# A nanobody against a TetR family regulator

The surface covered by the nanobody lay across helices and an adjoining loop of a TetR family transcriptional regulator from Actinomycetes. It mixed aliphatic and aromatic side chains with polar and charged ones. All structures and binding outcomes described here were computed, and none was measured.

Target sequence: MTKSDRTTTGDRTATRDKERTRRAILDAAEAVFTERGANVALADIAVAAGVTKSGLMHHFPHREALVNGVAEHILTRLHEEVRAQIDLSENRPGKFTRAYIRAFTGDSEYVKRVLAPTSLITTLGTSPEREALYERDARILADAFAADGLPHTRVLLIRYATEGLAVAAASPYLSDEDLETARAELLAMTEVE

Starting nanobody: QVQLVESGGGLVQAGGSLRLSCAASGYTSSLATMGWFRQAPGKEREGVAAMLLSDGSTLYADSVKGRFTISRDKGKNTVYLQMDSLKPEDTATYYCAAGSNIYFFLGPDHWGQGTQVTVSS

Predicted starting complex, target first:
Amino acid sequence: MTKSDRTTTGDRTATRDKERTRRAILDAAEAVFTERGANVALADIAVAAGVTKSGLMHHFPHREALVNGVAEHILTRLHEEVRAQIDLSENRPGKFTRAYIRAFTGDSEYVKRVLAPTSLITTLGTSPEREALYERDARILADAFAADGLPHTRVLLIRYATEGLAVAAASPYLSDEDLETARAELLAMTEVE
Amino acid sequence: QVQLVESGGGLVQAGGSLRLSCAASGYTSSLATMGWFRQAPGKEREGVAAMLLSDGSTLYADSVKGRFTISRDKGKNTVYLQMDSLKPEDTATYYCAAGSNIYFFLGPDHWGQGTQVTVSS
């Protein structure tokens, strides 16, 4: 049964509760998959999320739906990290690219965990639905970088150096000092002379 | 095609409040973001506030943080900008903007005609 029998106020409250519950399930599933792997029973994920198994299955009718949801959730959280670094008042080239550098080479424990050498996305495996998700995400990023007003080849180098540093920062092979130095150089590369 | 119509601008004394509205119509299902830009005379247009329509998350320019609040009515594709503690430097034409990309401030696809906000001392 849906929320179709509610007024405007009731519909808004119920919809917010439904989205909050969905997010809580995804947060719990991401954490559990990261710690214990993808073979964890759905009932254990429901317990971790503070919901019943029926409640979880209302949002995610089967395991593959939950796995697809977690993959999307990881990408959403990474975009949240980047958006938090955007300075809306900037009117010069490199606004998005600087935000990307800050998010991926900063202090975020989430970014470091997600981009560790054995990332959860790799562990979840592939499927047509996840491949389509990644292609859409790649287009979002490509469009954002293309619109940023920096030379394409410069953006290409900065983007992939930034991503490489983010991965390395999750390992003992890159010191915090070297990360900060590289970050400063990448930020300098976004300035037009 | 998407159309954006702003309302609620006007003249207000410093320290006062105004609430802007932006109604979106047309092919709105493709929209990912809505928000507000402003442009004062002789200055470049700047982003003020934005909302990601999928989850309601918000972003604000530092100059308005704590004073301005973006909100929406989910059922009507309408976003609002509540502007409190207004200052003379908030005087500008305010534009509603929307886009299909979650990074709409890098190139909104759609713009309203603008509404004037004037804050007198």
């Amino acid at each position: 049964m849906t929320k179709s029998d509610r007024t405007t106020t009731g519909d808004r409250t119920a919809t917010r509760d439904k989205e909050r519950t969905r997010r809580a399930i995804l947060d719990a599933a991401e954490a559990v998959f990261t710690e214990r792997g993808a073979n964890v029973a759905l009932a254990d994920i429901a317990v971790a999320a503070g919901v019943t198994k029926s409640g979880l299955m209302h949002h995610f009718p089967h395991r593959e739906a939950l796995v697809n949801g977690v993959a999307e959730h990881i990408l959403t959280r990474l975009h949240e990290e980047v958006r938090a670094q955007i300075d809306l008042s900037e009117n010069r080239p490199g606004k998005f690219t600087r935000a990307y550098i800050r998010a991926f080479t900063g202090d975020s424990e989430y970014v470091k965990r997600v981009l560790a050498p054995t990332s959860l996305i790799t562990t979840l495996g592939t499927s047509p639905e996840r491949e389509a998700l990644y292609e859409r995400d790649a287009r979002i990023l490509a469009d954002a970088f293309a619109a940023d007003g920096l030379p394409h080849t410069r953006v290409l180098l900065i983007r992939y150096a930034t991503e490489g540093l983010a991965v390395a920062a999750a390992s003992p092979y890159l010191s915090d000092e070297d990360l900060e130095t590289a970050r400063a150089e990448l930020l300098a590369m976004t300035e037009v002379e | 095609q998407v159309q954006l119509v702003e309302s609620g601008g006007g003249l207000v004394q410093a320290g006062g409040s105004l609430r802007l509205s932006c109604a979106a119509s047309g092919y709105t299902s493709s929209l990912a973001t809505m928000g507000w830009f402003r442009q004062a005379p002789g200055k470049e247009r700047e982003g003020v506030a934005a909302m990601l329509l999928s989850d309601g998350s918000t972003l604000y320019a530092d100059s308005v943080k704590g004073r301005f609040t973006i909100s929406r009515d989910k059922g009507k594709n309408t976003v609002y900008l509540q502007m409190d503690s207004l200052k003379p430097e908030d005087t500008a034409t305010y534009y509603c903007a929307a886009g299909s990309n979650i990074y709409f401030f890098l190139g909104p696809d759609h713009w309203g005609q603008g509404t004037q906000v004037t804050v007198s001392s």

Numbering ran sequentially along each chain and followed no antibody scheme. At the outset, the nanobody's CDR3 lay against the target's helices, CDR2 met the loop at I86 and L88, and framework G47 formed a backbone hydrogen bond with target L88. Each mutant was made from, and compared with, the best design up to that point, called the working design.

## I102V

In CDR3, I102 rested against target H79 and I140. Shortening it to valine was predicted to impair binding. V102 only grazed H79, R83 and I140, which suggested that the extra carbon of isoleucine was needed to reach across this patch. The replacement was dropped.

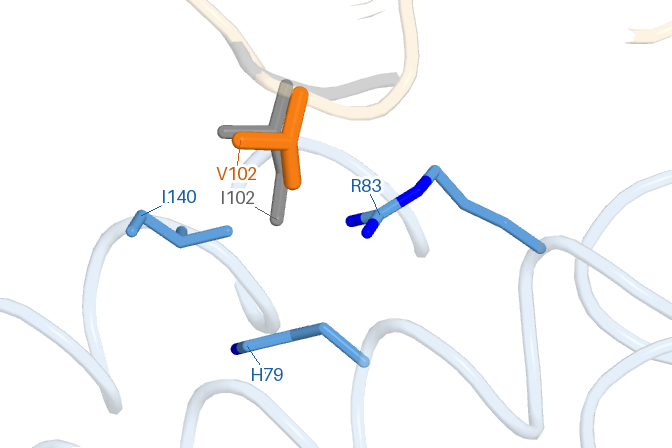
I102V with target H79, R83 and I140; close-ups show the old side chain in gray, the new one in orange and target residues in blue. Dashes in these pictures mark polar contacts in a single prediction; some don't hold up in repeat predictions, and the text doesn't count them.

## L59W + I102Q

This mutant enlarged CDR2 L59, which lay against target I86 and L88, and put a polar amide in place of I102, the partner of target H79 and I140. Computed binding went down, and the nanobody could not be placed reliably. Crowding by tryptophan or the polarity of glutamine might have been responsible; the pair did not distinguish them.

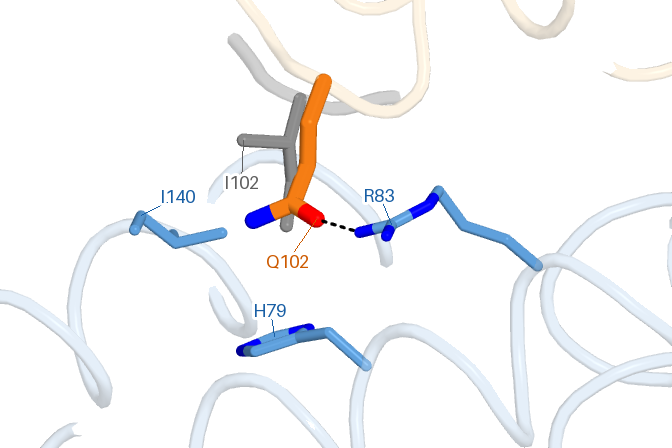
I102Q with target H79, R83 and I140.

## L52W

CDR2 L52 made only glancing contact with target R83. Tryptophan there left predicted binding essentially unchanged. W52 settled against R83 and nanobody D55 formed a salt bridge with the same arginine, but nanobody Y103 lost its contact with it. The gains and the loss may have cancelled, and leucine was retained.

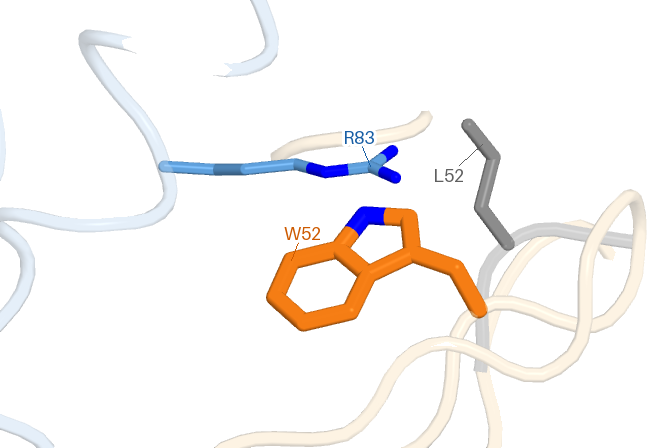
L52W beside target R83.

## I102K

Lysine brought a flexible, positively charged side chain to the place where I102 met target H79 and I140. The result was a large predicted loss, with no dependable binding arrangement. A charge was probably a poor substitute for hydrocarbon next to I140, particularly with the target's positive R83 nearby.

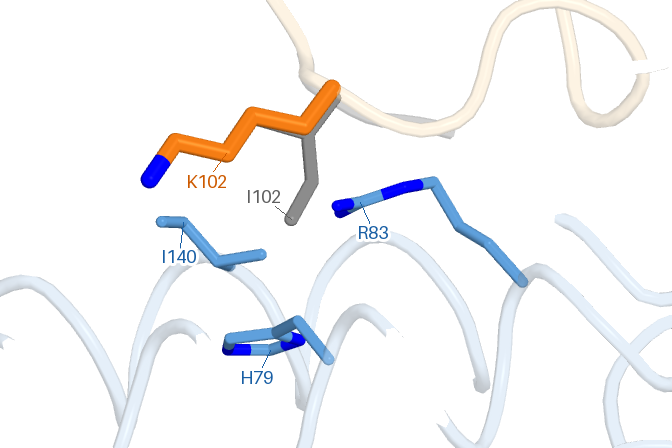
I102K, laid onto the earlier design's pose, with target H79, R83 and I140.

## I102H

Histidine offered target H79 and I140 a flat, polar ring in place of the branched I102. This was expected to reduce affinity sharply, and the geometry of the complex became uncertain. Together with valine and lysine, it suggested that the site favored a nonpolar side chain of isoleucine's reach. I102 stayed.

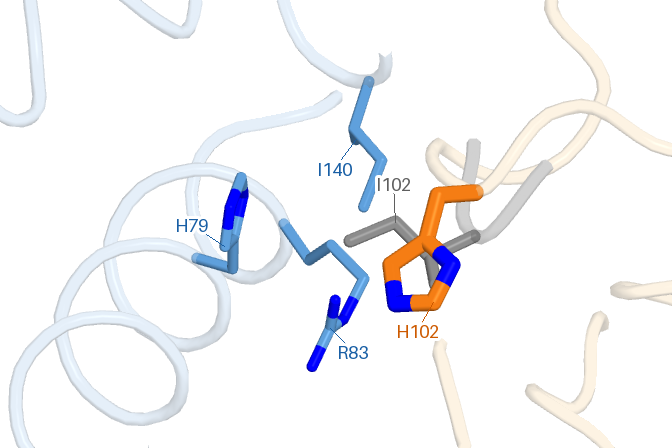
I102H with target H79, R83 and I140.

## L52N

Asparagine replaced L52, the CDR2 residue that brushed target R83. The mutant was predicted to impair binding and gave no trustworthy model of the complex. Since tryptophan had been tolerated, nonpolar bulk may have mattered here, although so light an original contact hardly explained the loss.

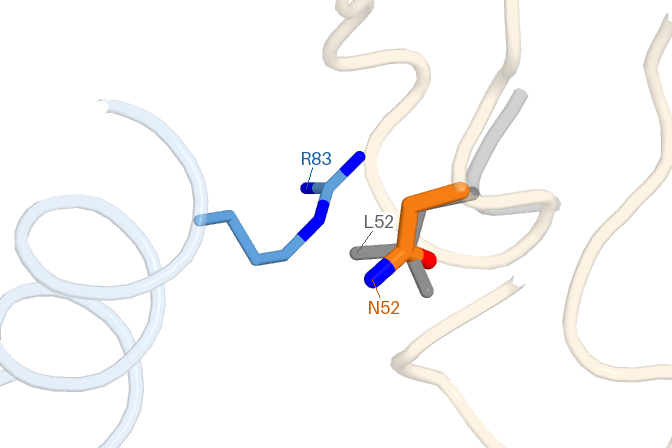
L52N beside target R83.

## Y103F + F105D

Both replacements fell in CDR3. Y103 hydrogen-bonded to target H79 and nestled among H79, V82, R83, I86, F96 and A144, while F105 leaned on target L88. Computed binding fell steeply, and no reliable placement emerged. The mutant had removed the tyrosine hydroxyl and set a carboxylate where a ring had met leucine. Either could have been costly, and neither was kept.

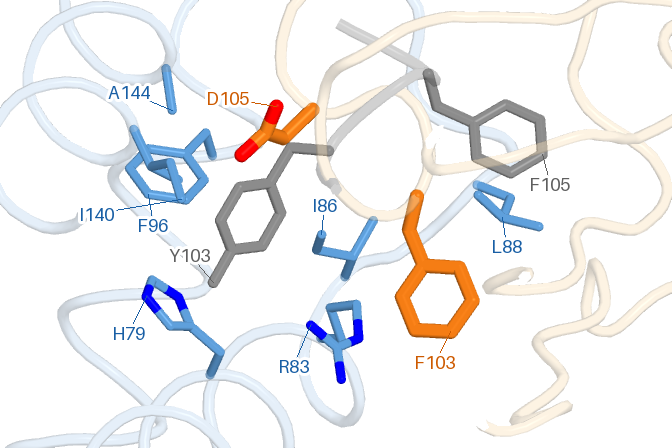
Y103F + F105D, laid onto the earlier design's pose, with target H79, R83, I86, L88, F96, I140 and A144.

## G107K

G107 in CDR3 had no consistent contact with the target. Lysine in its place was predicted to improve binding. K107 lay against target A147, probably using the hydrocarbon part of its side chain to extend the interface where glycine had nothing to offer. No salt bridge was seen. This mutant became the working design.

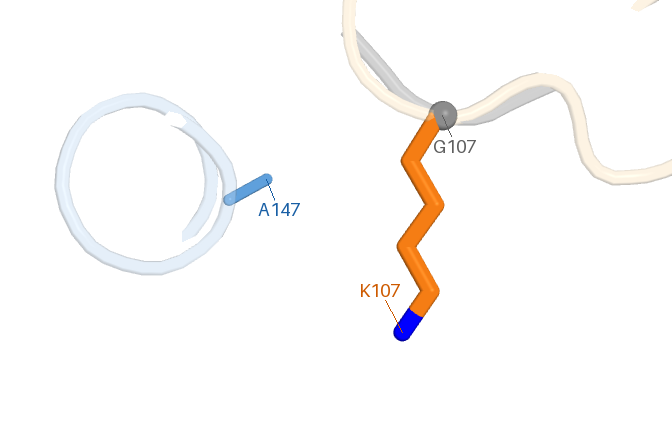
G107K beside target A147.

## N101S + L106I

In CDR3, N101 skimmed target I140, D143 and A144, while L106 sat against target F96 and A144. Together the two replacements gave a predicted gain. S101 made no steady contact, I106 kept F96 and A144 and added A147, and nanobody Y103 lost a contact with target I140. Isoleucine's different branching may have suited the helical surface, but the credit could not be divided. Both were carried forward.

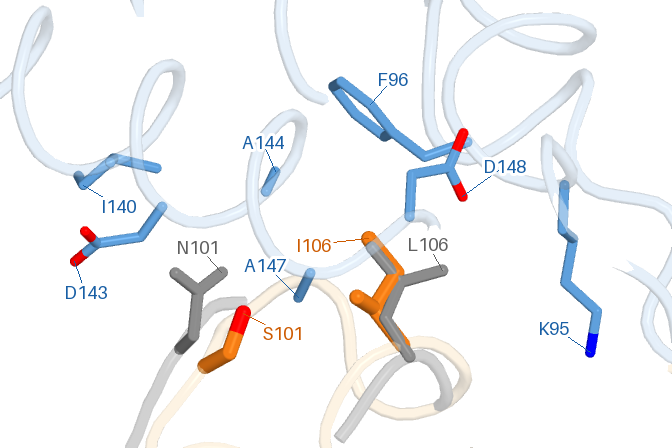
N101S + L106I with target K95, F96, I140, D143, A144, A147 and D148.

## T33G

T33 in CDR1 made no lasting contact with the target. Removing its side chain was expected to enhance affinity greatly. G33 made no such contact either, but the interface shifted elsewhere. Nanobody E46 met target S89, I106 reached target K95, and Y103 regained target I140 while leaving R83 and I86. Nanobody E44 lost a hydrogen bond to target N91.

The effect was presumably indirect: glycine may have given neighboring loops room or freedom to settle differently. T33G joined the working design.

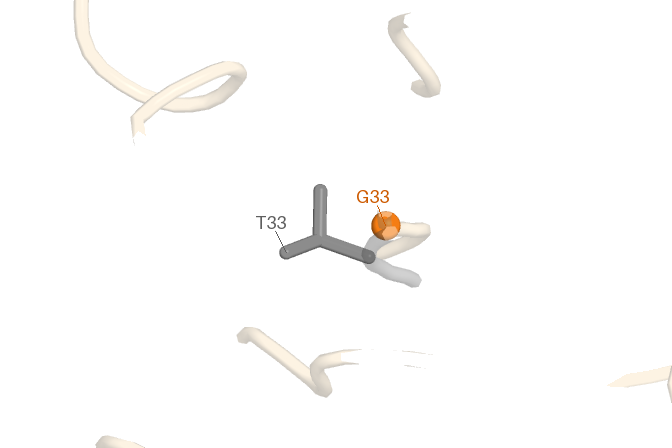
T33G, with no target residue close enough to be drawn.

## L59F + Y103L

This mutant put an aromatic ring at L59, beside target I86 and L88, and took one away at Y103. The tyrosine was hydrogen-bonded to target H79 and also touched V82, F96, I140 and A144. A large predicted loss followed, with the nanobody's position unresolved. Leucine could supply neither the ring nor the hydrogen bond, a plausible cause, though F59 may have contributed.

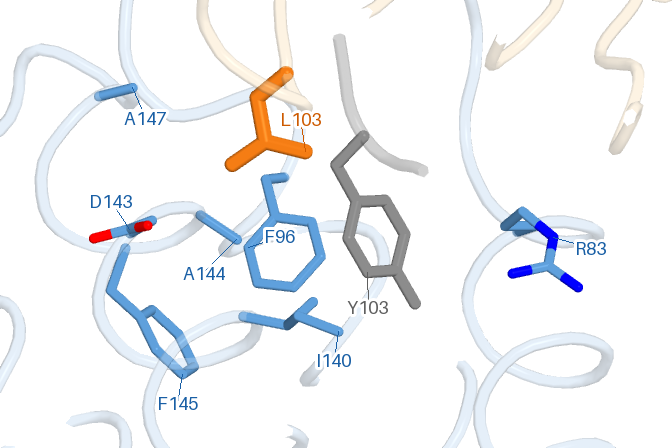
Y103L with target R83, F96, I140, D143, A144, F145 and A147.

## Y103D

Aspartate alone replaced Y103, which bonded to target H79 amid V82, F96, I140 and A144. Computed binding dropped sharply, and no convincing complex was found. A short, charged side chain would probably leave this largely nonpolar hollow unfilled and pay heavily for shedding water.

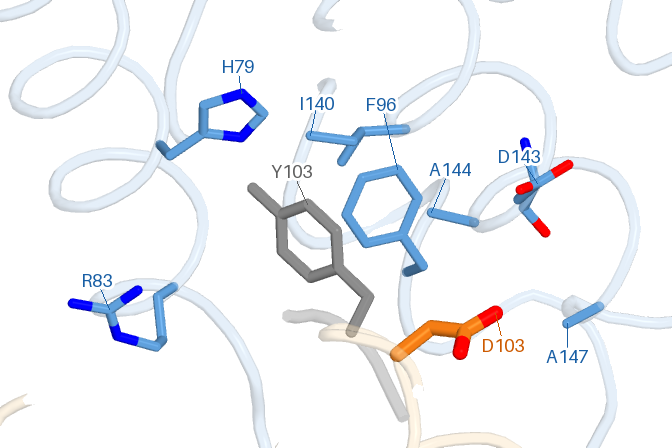
Y103D with target H79, R83, F96, I140, D143, A144 and A147.

## L59P + F105L

In the working design, nanobody L59 and F105 both lay against target I86 and L88. Changing them to proline and leucine was predicted to impair binding. Each new residue held L88 but lost I86. Nanobody Y103 picked up target I86 and R83, and D55 formed a salt bridge with R83, evidently without making up the difference. The smaller pair probably covered the loop less well, though proline might also have strained the backbone.

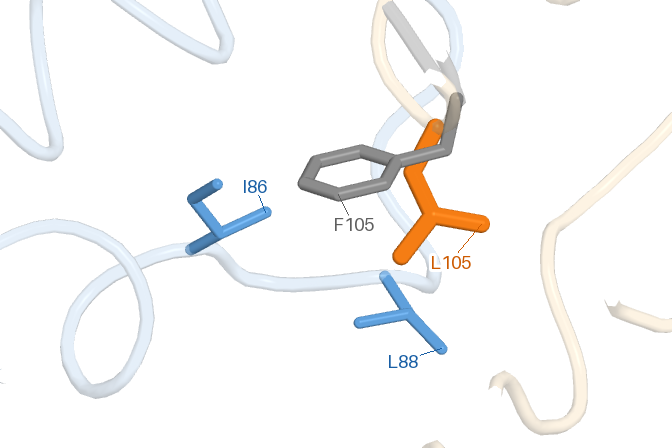
F105L with target I86 and L88.

## Y103M

Methionine offered a long, flexible, nonpolar substitute for Y103, with its hydrogen bond to target H79 and contacts with V82, F96, I140 and A144. It was expected to reduce affinity greatly. M103 still touched H79, F96 and A144, and nanobody F105 gained target R83, but V82, I140 and the hydrogen bond were lost. Hydrophobicity alone appeared insufficient.

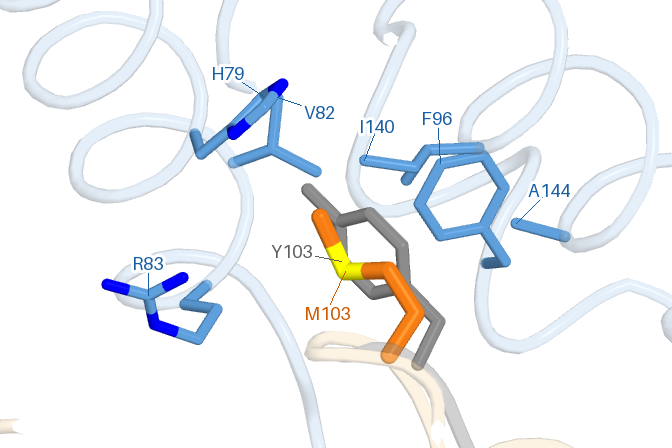
Y103M with target H79, V82, R83, F96, I140 and A144.

## Y103K

Lysine was placed at the same position, where Y103 joined target H79 to the nonpolar patch around F96. This was predicted to impair binding severely. K103 touched only target A147, and the rest of CDR3 rearranged. F105 left target L88, met R83 and formed a backbone hydrogen bond with K95; I106 traded target K95 for A144; and K107 lost target A147. The charged side chain seemed to avoid the hollow, so tyrosine remained.

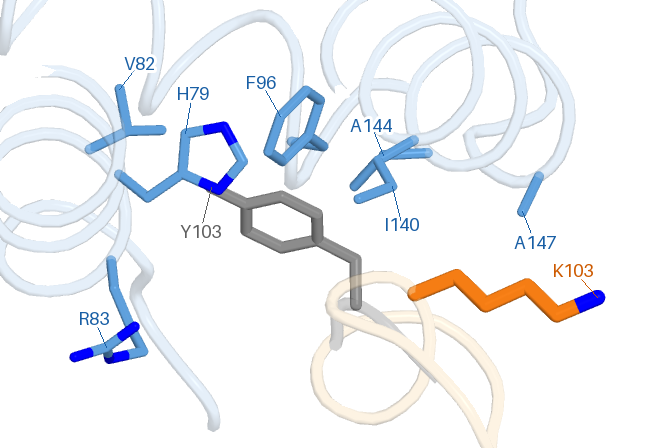
Y103K with target H79, V82, R83, F96, I140, A144 and A147.

## A50W

The small A50 of CDR2 lay just within reach of target L88. Enlarging it to tryptophan gave a large predicted loss. W50 made no better contact with L88, and nanobody K107 lost target A147. The ring may have crowded neighboring nanobody residues and displaced CDR3, although the contacts did not account for the size of the effect. Alanine was retained.

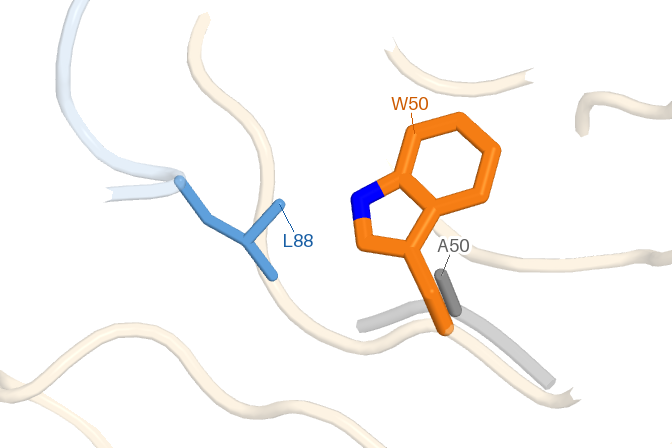
A50W beside target L88.

## The resulting design

The best design overall carried T33G + N101S + L106I + G107K. Its interface was modelled with confidence, and its predicted binding was far better than that of the starting nanobody.

Final nanobody: QVQLVESGGGLVQAGGSLRLSCAASGYTSSLAGMGWFRQAPGKEREGVAAMLLSDGSTLYADSVKGRFTISRDKGKNTVYLQMDSLKPEDTATYYCAAGSSIYFFIKPDHWGQGTQVTVSS

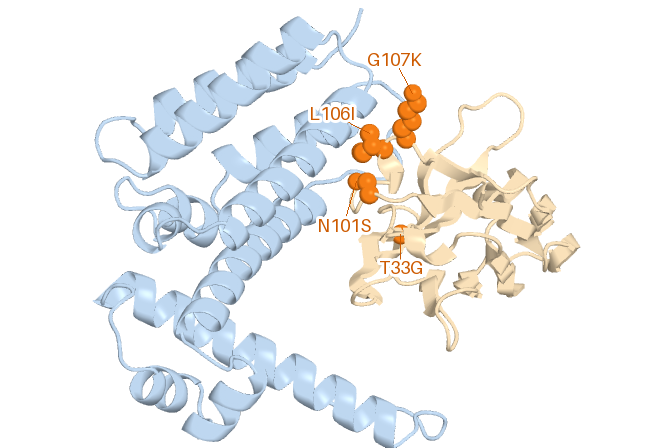
The whole final complex, with the target in pale blue, the nanobody in pale orange and side chains that differ from the start as orange spheres.

## What the target favored in a binder

The predictions favored a CDR3 anchored by tyrosine at 103, hydrogen-bonded to target H79 and fitted against V82, F96, I140 and A144. Beside it, they favored isoleucine at 102 for target H79 and I140. Isoleucine at 106, introduced together with serine at 101, covered target K95, F96, A147 and D148, and lysine at 107 added contact with A147.

At the target's loop, the favored arrangement set nonpolar L59 and F105 against I86 and L88, although both were varied only in pairs. The nanobody framework completed this edge, with G47 bonded to the backbone of target L88, E44 against N91 and E46 against S89. Position 52, by target R83, accepted leucine or tryptophan, and glycine was preferred to threonine at 33 despite making no steady contact.

The predictions argued against shortening 102 or making it polar, giving up the tyrosine at 103, placing charge at either position, and introducing asparagine at 52 or tryptophan at 50. A salt bridge to target R83 appeared in mutants with no predicted gain, so preserving the close nonpolar fit seemed the better priority.